Side-chain replacements in a minibinder against a putative pre-16S rRNA nuclease

The target was a putative pre-16S rRNA nuclease from Eubacteriales.

Target sequence: MIMMSVDYGDVRTGVAFCDKSEVLASPYGVIHESYQPKLVQKLAKIAAEKGAQKIIVGLPVNMDGSYGFRCDACRELGKMLQETSGIEVDYQDERLTTVIAHDFLSANNVKGKKRKEKVDAVSAVLILQSYIDKNK

Starting binder sequence: QPAILRRARARMIALLQQLTPENADEILRRMERVKRETERAILRELPEEVREEAIDELKIMAFTMTFSAKTRVARANQ

The two are predicted to dock like this:
């Protein structure tokens, strides 16, 4: 199954994909959009163009396991994505993936322009990879 | 995506598909070897203007593989 993951952010949203083998997630890129309805349209278009059969939305659950307003926003995004795209949406707890992505980039001296965009793309990769590995 | 990176991805996937809790250290060492060989090939064969991005993509690929391998081993040990 081709799957797309989304790390939803206020101004930058990370996107990642896996192919039909469901082995290894890879970064697609970052969408710069702060208006949620327009972001949903852009994500739905990318998902359709790449042939995604499922979309995984990260849930930024608080470290104590509680759900904050960011989780509500991510669920709202997921609902709009399913309604707009017709693609099944599921969710992945991301409490550790953003921290791990930041640690990776610091430890590996990622020097390219747009380091911040690479962090957001790697976070989406880890969301999808966690989902893949959980279901194996 | 450069052919060098496509080949590296295929090698990394094959290694991850062989992973067991018992061979994890060997698989991780082989993944690191693939990363180093691929980095040298990027520096030797790719035009300068695309090298930095290709190396960053390789680093992300190798990190994702290591993350997956460690996660799967940790789950198997639960």
């Amino acid at each position: 199954m081709i799957m797309m993951s989304v790390d939803y952010g206020d101004v930058r949203t990370g996107v990642a994909f896996c192919d039909k083998s469901e082995v290894l997630a890879s970064p697609y890129g970052v969408i710069h959009e702060s208006y949620q309805p327009k972001l949903v349209q852009k994500l739905a278009k990318i998902a359709a163009e790449k042939g995604a059969q499922k979309i995984i939305v990260g849930l930024p659950v608080n470290m104590d396991g509680s759900y904050g307003f960011r989780c509500d926003a991510c669920r709202e995004l997921g609902k709009m994505l399913q309604e707009t795209s017709g693609i099944e949406v599921d969710y992945q707890d991301e409490r550790l993936t953003t921290v791990i992505a930041h640690d990776f980039l610091s430890a590996n001296n990622v020097k390219g322009k747009k380091r911040k965009e690479k962090v957001d793309a790697v976070s989406a990769v880890l969301i999808l990879q966690s989902y893949i590995d959980k279901n194996k | 995506q450069p052919a060098i990176l496509r080949r590296a991805r295929a090698r990394m996937i094959a290694l991850l598909q062989q992973l067991t809790p018992e061979n994890a250290d060997e698989i991780l060492r082989r993944m690191e070897r693939v990363k180093r060989e691929t980095e040298r090939a990027i520096l030797r064969e790719l035009p300068e203007e695309v090298r930095e991005e290709a190396i960053d993509e390789l680093k992300i690929m190798a990190f994702t593989m290591t993350f997956s391998a460690k996660t799967r081993v940790a789950r198997a040990n639960q």

Nothing here was measured in the lab: both the structures and the effects on binding were computed predictions.

In round 1, swapping in R9H was predicted to make the design a stronger binder. Arg9, in the binder's first helix, had rested against the target's Leu24 and hydrogen-bonded to its backbone. His9 bonded to the target's Ser26 instead, and the binder's Met65 eased off Leu24. A compact polar ring may have suited this spot better than a long charged chain. This variant became the parent sequence, the one on which further replacements were made.

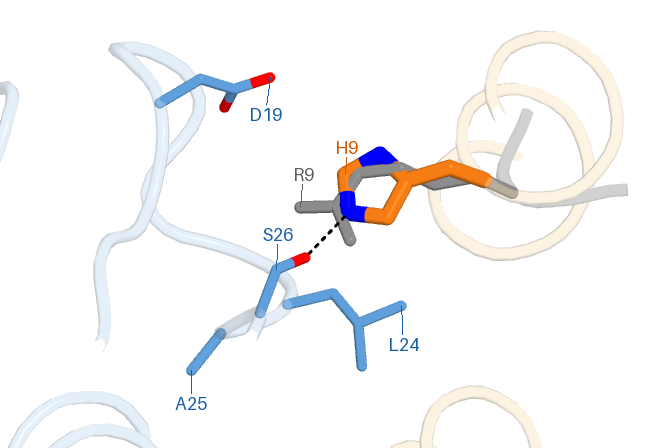
R9H near the target's Leu24 and Ser26, with the old side chain in gray, the new one in orange and target residues in blue. These views use one predicted model apiece and draw its polar contacts as dashes; the discussion ignores those that don't recur across predictions.

Round 2 combined E39K, K59P and F63M, which compromised predicted affinity. Binder position 39 had no lasting contact either way. In the third helix, Pro59 leaned on the target's Phe104 but lacked the lysine's hydrogen bond to the Asn108 backbone, while Met63 traded the target's Ile100 for Val122. The salt bridge from the binder's Glu53 to the target's Lys118 also went. Proline tends to disrupt helices, making it a suspect, but it was not tested alone.

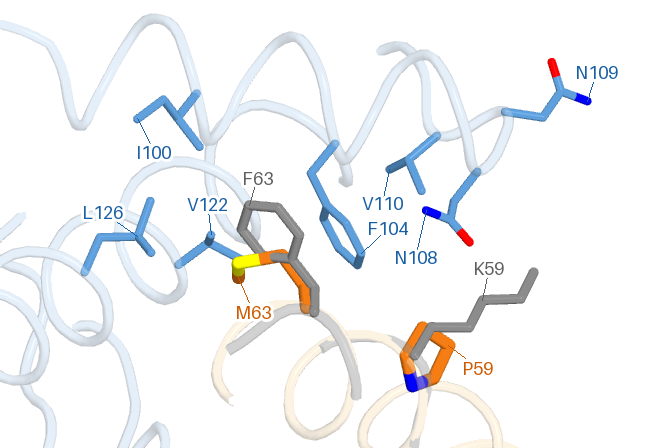
F63M and K59P beside the target's Ile100, Phe104, Asn108 and Val122.

For round 3, the modeled complex suggested that K59H with R75W greatly loosened binding relative to the parent sequence. His59 touched the target's Phe104 and hydrogen-bonded to Asn108, but Trp75 found no stable partner, whereas the arginine had lain against the target's Lys134 and bonded to its backbone. New salt bridges to the target's Lys114 and Asp133 appeared as the one from the binder's Glu53 vanished, and evidently did not make up for the losses.

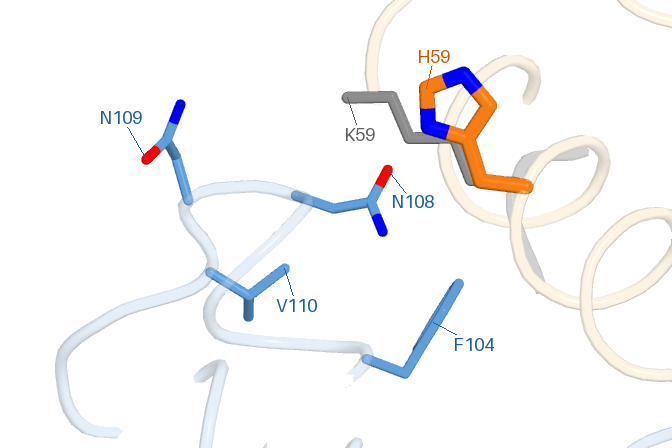
K59H next to the target's Phe104 and Asn108.

With E53M and I60V in round 4, predicted engagement of the target waned sharply. Uncharged Met53 could not keep the salt bridge to the target's Lys118, and Val60, a carbon shorter than isoleucine, retained the target's Pro27 and Phe104 but missed Val122. The binder's Leu16 and Gln17 also came away from the target's Val23. Either replacement could have been responsible.

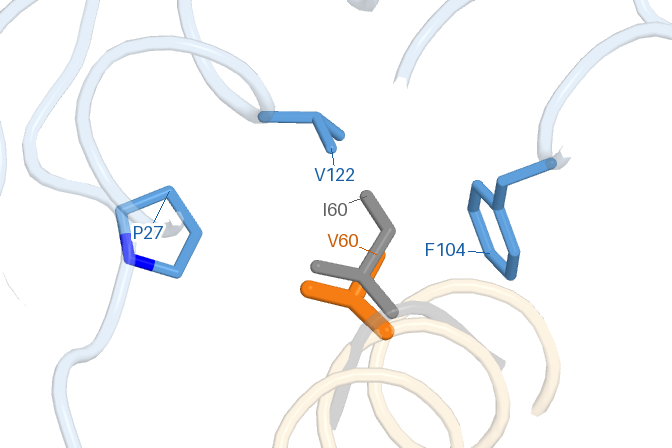
I60V among the target's Pro27, Phe104 and Val122.

In round 5, the sequence containing R72Q and R75L was predicted to bind more tightly. Near the end of the binder's third helix, Gln72 stayed against the target's Asp133 and added a hydrogen bond to it. Leu75 gave up the arginine's bond to the backbone of the target's Lys134 but still lay alongside that residue, whose side chain offers a nonpolar stretch. The new hydrogen bond plausibly helped, though the credit could not be divided. Both replacements joined R9H in the parent sequence.

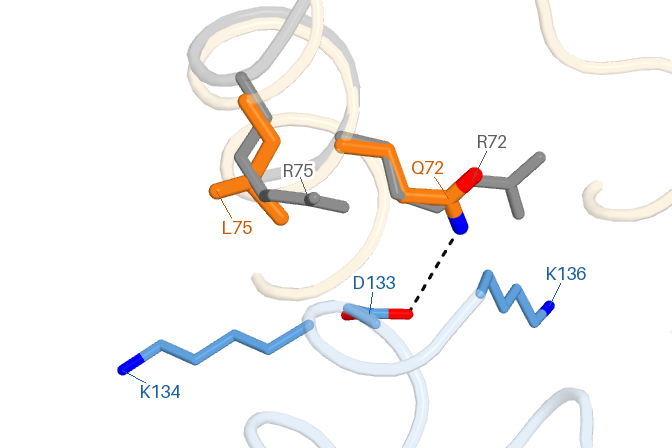
R72Q and R75L by the target's Asp133 and Lys134.

Introducing E52S, T64N and L75Y in round 6 left a much weaker predicted binder. Ser52 lost the glutamate's contact with the target's Gly112. Yet Asn64 kept the threonine's neighbors and added hydrogen bonds to the target's Gln129 and Ala25 backbone, and Tyr75 reached Asp133 as well as Lys134. The contacts did not explain the drop, although burying a more polar group at position 64 may have been costly.

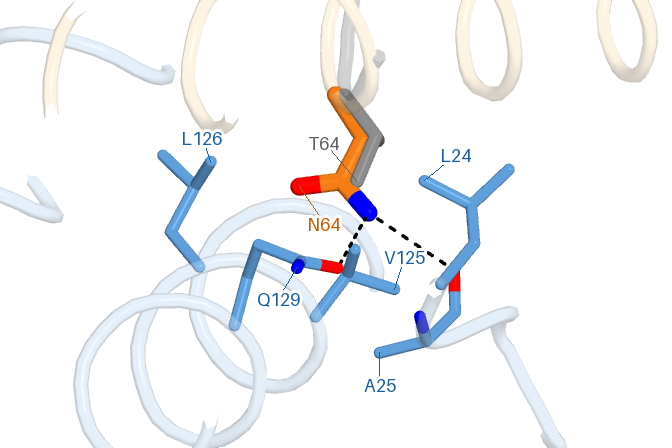
T64N with the target's Leu24, Ala25, Val125 and Gln129.

Round 7 brought M12F, D56E and M65A, which boosted computed affinity. The longer Glu56 preserved the salt bridge to the target's Lys118 while dropping the aspartate's contacts with Val110 and the Gly112 backbone. Binder positions 12 and 65 only grazed the target's Leu24 before and after, but the binder's Ile13 now settled against it. A better fit around that hydrophobic loop residue was one possible reason. All three replacements were carried into the parent sequence.

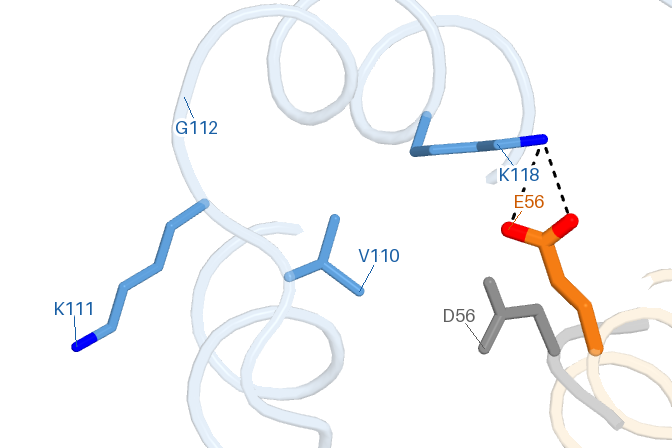
D56E near the target's Val110, Gly112 and Lys118.

In round 8, modeling indicated that L16N, Q17V and T64L together loosened binding severely. Leu16 had covered the target's Val23 and Leu24, whereas polar Asn16 reached only Val23, and Val17 hardly met Val23 at all. Leu64 shifted from the target's Leu24 to Ala25, and the binder's Gln72 lost its hydrogen bond to Asp133. Poorer coverage of the hydrophobic loop seemed a likely contributor.

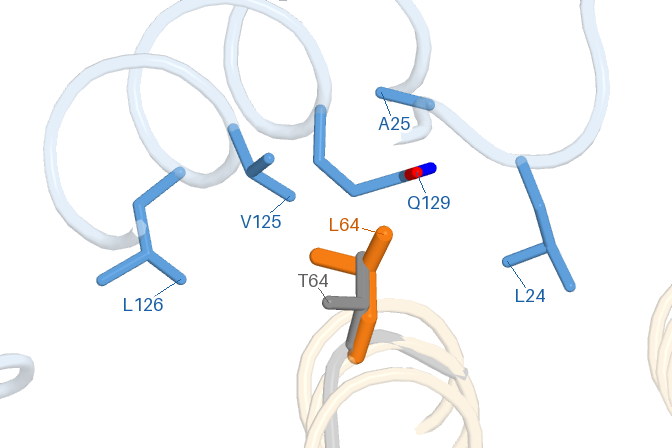
T64L with the target's Leu24, Ala25, Val125 and Gln129.

With I60V and F67Y in round 9, predicted engagement persisted about unchanged. This time Val60 held on to all the isoleucine's partners, including the target's Val122. Tyr67 remained against the target's Leu126 and Gln129, losing Ile100 but gaining a hydrogen bond to Ser130, perhaps an even trade. The parent sequence stayed as it was.

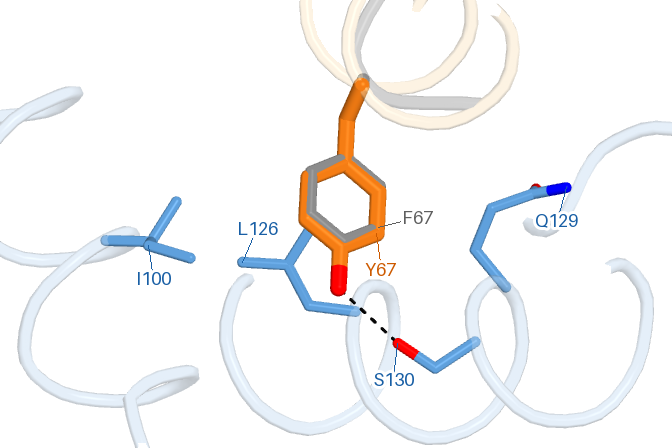
F67Y beside the target's Ile100, Leu126, Gln129 and Ser130.

The round 10 sequence, containing F12H, Q17R and M61N, was expected to bind far more loosely. Gln17 had sat against the target's Val23, but Arg17 merely brushed it and Ser21. Binder positions 12 and 61 remained on the fringe of the interface. Such small contact changes hardly accounted for the result; making two hydrophobic positions polar may have unsettled the binder's own helices.

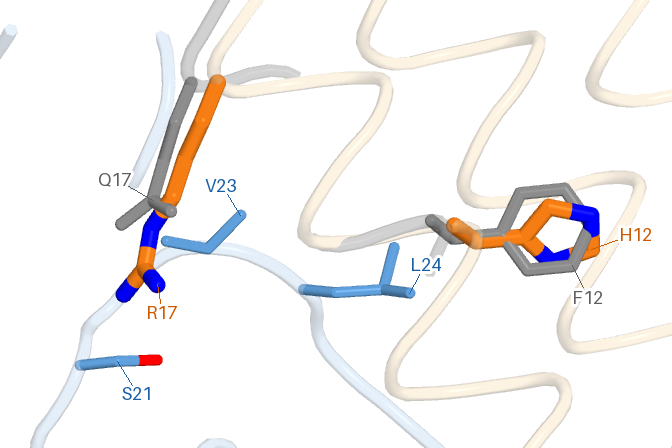
Q17R and F12H near the target's Ser21, Val23 and Leu24.

Round 11 swapped in Q72A alone, which made the design a weaker binder in the prediction. Alanine was too short to keep steady contact with the target's Asp133 and had no side-chain group to hydrogen-bond with it. As a single replacement, this was good evidence that the glutamine was contributing.

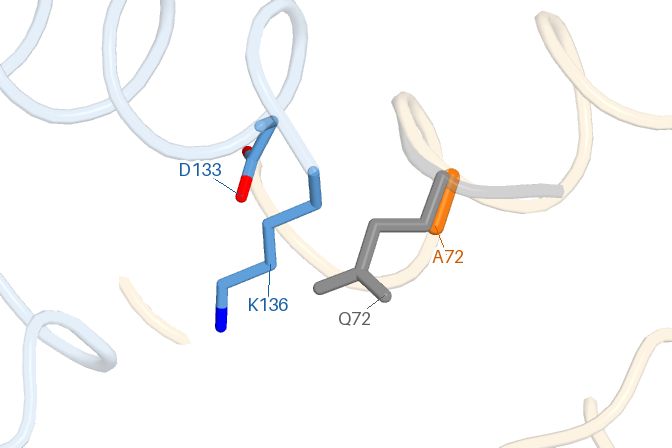
Q72A by the target's Asp133 and Lys136.

In round 12, the E56M and F67Y replacements essentially spared predicted affinity. Met56 lost the salt bridge to the target's Lys118, but the binder's Glu53 took it over, suggesting that either acid could serve. Tyr67 again exchanged contact with the target's Ile100 for a hydrogen bond to Ser130. Neither replacement was kept.

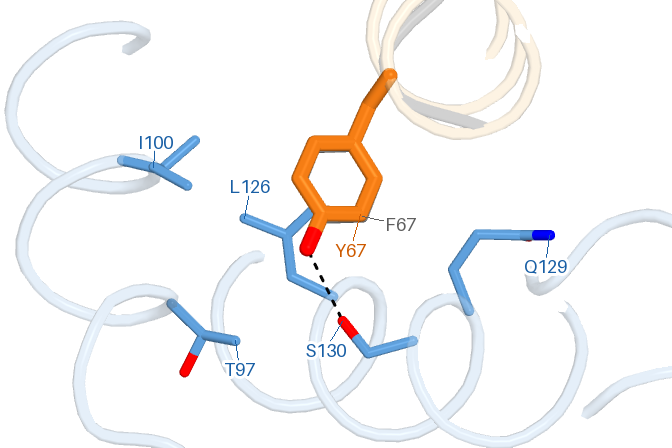
F67Y among the target's Thr97, Ile100, Leu126 and Ser130.

For round 13, the modeled complex suggested that Q17W with S68T loosened binding a great deal. Trp17 still met the target's Val23, and Thr68 kept the serine's hydrogen bonds to Gln129 and Asp133. The losses lay elsewhere: the binder's Ile13 and Leu16 left the target's Leu24, and Gln72 stopped bonding to Asp133. Extra bulk at either site may have nudged the helices out of place.

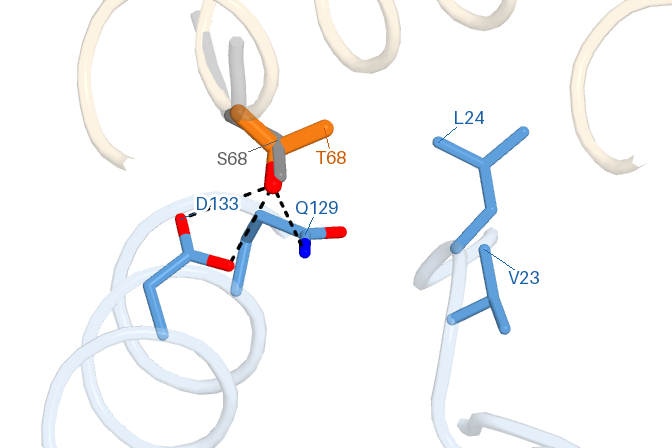
S68T with the target's Leu24, Gln129 and Asp133.

When round 14 introduced H9Y, M61I and F63E, computed engagement waned. His9 by then only skimmed the target, and Tyr9 regained the starting arginine's contact and backbone bond with the target's Leu24. Position 61 stayed marginal. Glu63, however, kept only Phe104 from the target patch of Ile100, Phe104 and Leu126 that the phenylalanine had spanned. A charge on that greasy surface probably outweighed any gain at position 9.

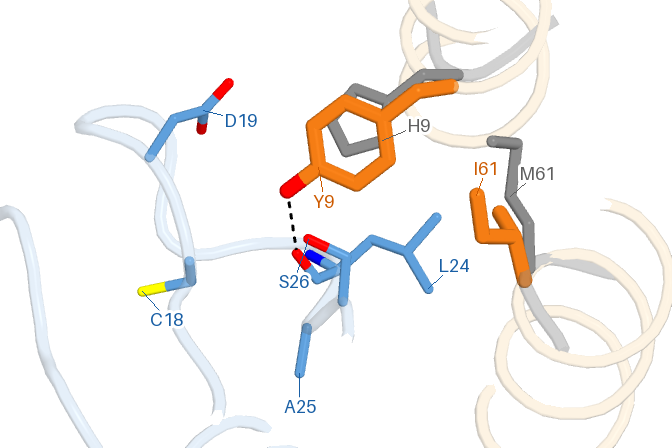
H9Y and M61I near the target's Asp19, Leu24 and Ser26.

In round 15, the sequence with F63Y and Q72K was predicted to bind more loosely. Tyr63 retained the target's Phe104 and Leu126 but lost Ile100, perhaps because its hydroxyl suited the nonpolar patch poorly. Lys72 touched the target's Asp133 without the glutamine's hydrogen bond, and no salt bridge formed despite the opposite charges. Both changes may have mattered.

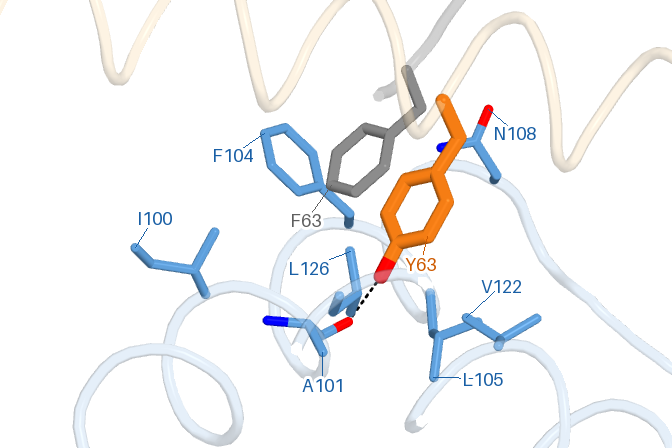
F63Y beside the target's Ile100, Phe104 and Leu126.

Round 16 paired I13L with I60V, which reduced modeled affinity. Leu13 kept the target's Val23 but lost Leu24, and the binder's Leu16 and Gln17 also shed contacts with that loop. Val60 fell short of the target's Val122, as in round 4. Since valine had kept that contact and been tolerated in round 9, its effect probably depended on the accompanying replacements.

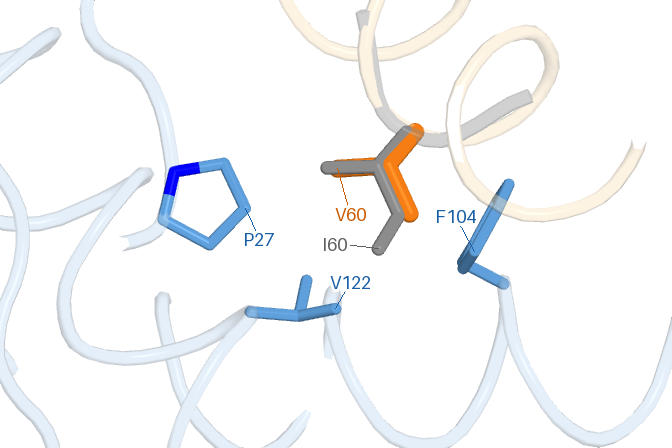
I60V with the target's Pro27, Phe104 and Val122.

In round 17, the model indicated that F63R alone loosened binding drastically. Arg63 stayed against the target's Phe104 and hydrogen-bonded to the Asp103 backbone, but abandoned Ile100 and Leu126. The binder shifted on the target, and its Glu56 lost the salt bridge to Lys118. Together with the methionine, glutamate and tyrosine variants, all of which lost Ile100, this suggested that the site preferred a wholly nonpolar aromatic ring.

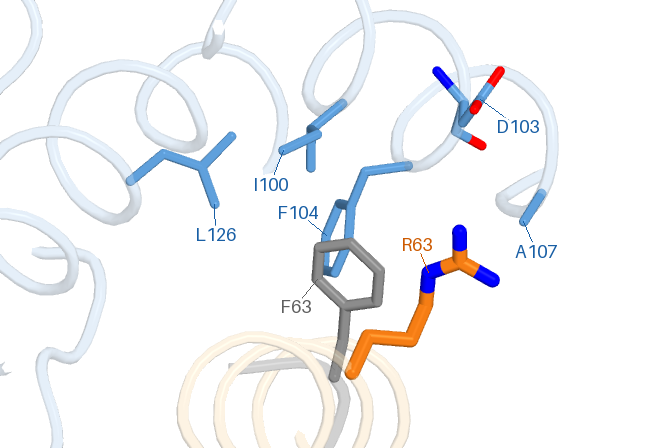
F63R near the target's Ile100, Asp103, Phe104 and Leu126.

The best design overall was therefore the parent sequence from round 7, carrying R9H, M12F, D56E, M65A, R72Q and R75L. It was predicted to bind far better than the starting design, and its interface was modeled with confidence.

Final binder sequence: QPAILRRAHARFIALLQQLTPENADEILRRMERVKRETERAILRELPEEVREEAIEELKIMAFTATFSAKTQVALANQ

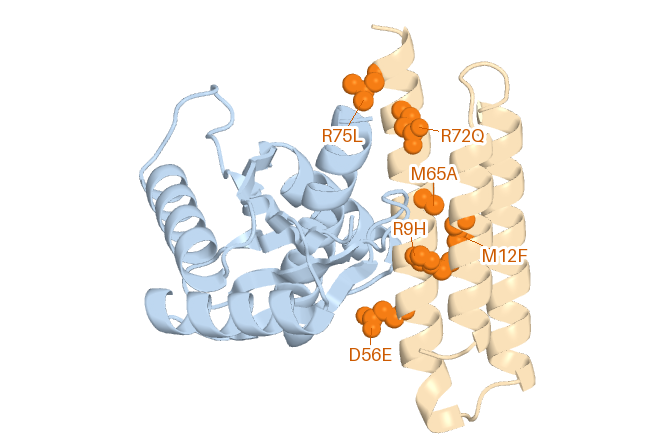
The whole final complex, with the target in pale blue, the binder in pale orange and the side chains that differ from the start as orange spheres.

Taken together, the predictions favored a hydrophobic center on the binder's third helix: Phe63 across the target's Ile100, Phe104 and Leu126, Ile60 against Pro27, Phe104 and Val122, and phenylalanine or tyrosine at position 67 over Leu126 and Gln129. They favored small side chains next to these, with the binder's Thr64 tucked against the target's Leu24, Val125 and Gln129, and Ser68 hydrogen-bonding to Gln129 and Asp133. On the first helix, the preferred arrangement had Ile13 and Leu16 covering the target's Val23 and Leu24, with Gln17 also on Val23. At the edges, it had an acid at binder position 56 or 53 for the target's Lys118, Lys59 along Phe104, Gln72 bonding to Asp133, and Leu75 beside Lys134.

The clearest things the predictions disfavored, each shown by a single replacement, were arginine at position 63 and trimming Gln72 to alanine. Combined replacements also argued, less directly, against other departures from Phe63, proline in the third helix, larger side chains at 64 or 68, polar residues at 12, 16 or 61, and changes that pulled the first helix off the target's Val23 and Leu24. Where a variant gained a hydrogen bond or salt bridge but gave up hydrophobic contact, the predictions usually favored keeping the hydrophobic fit.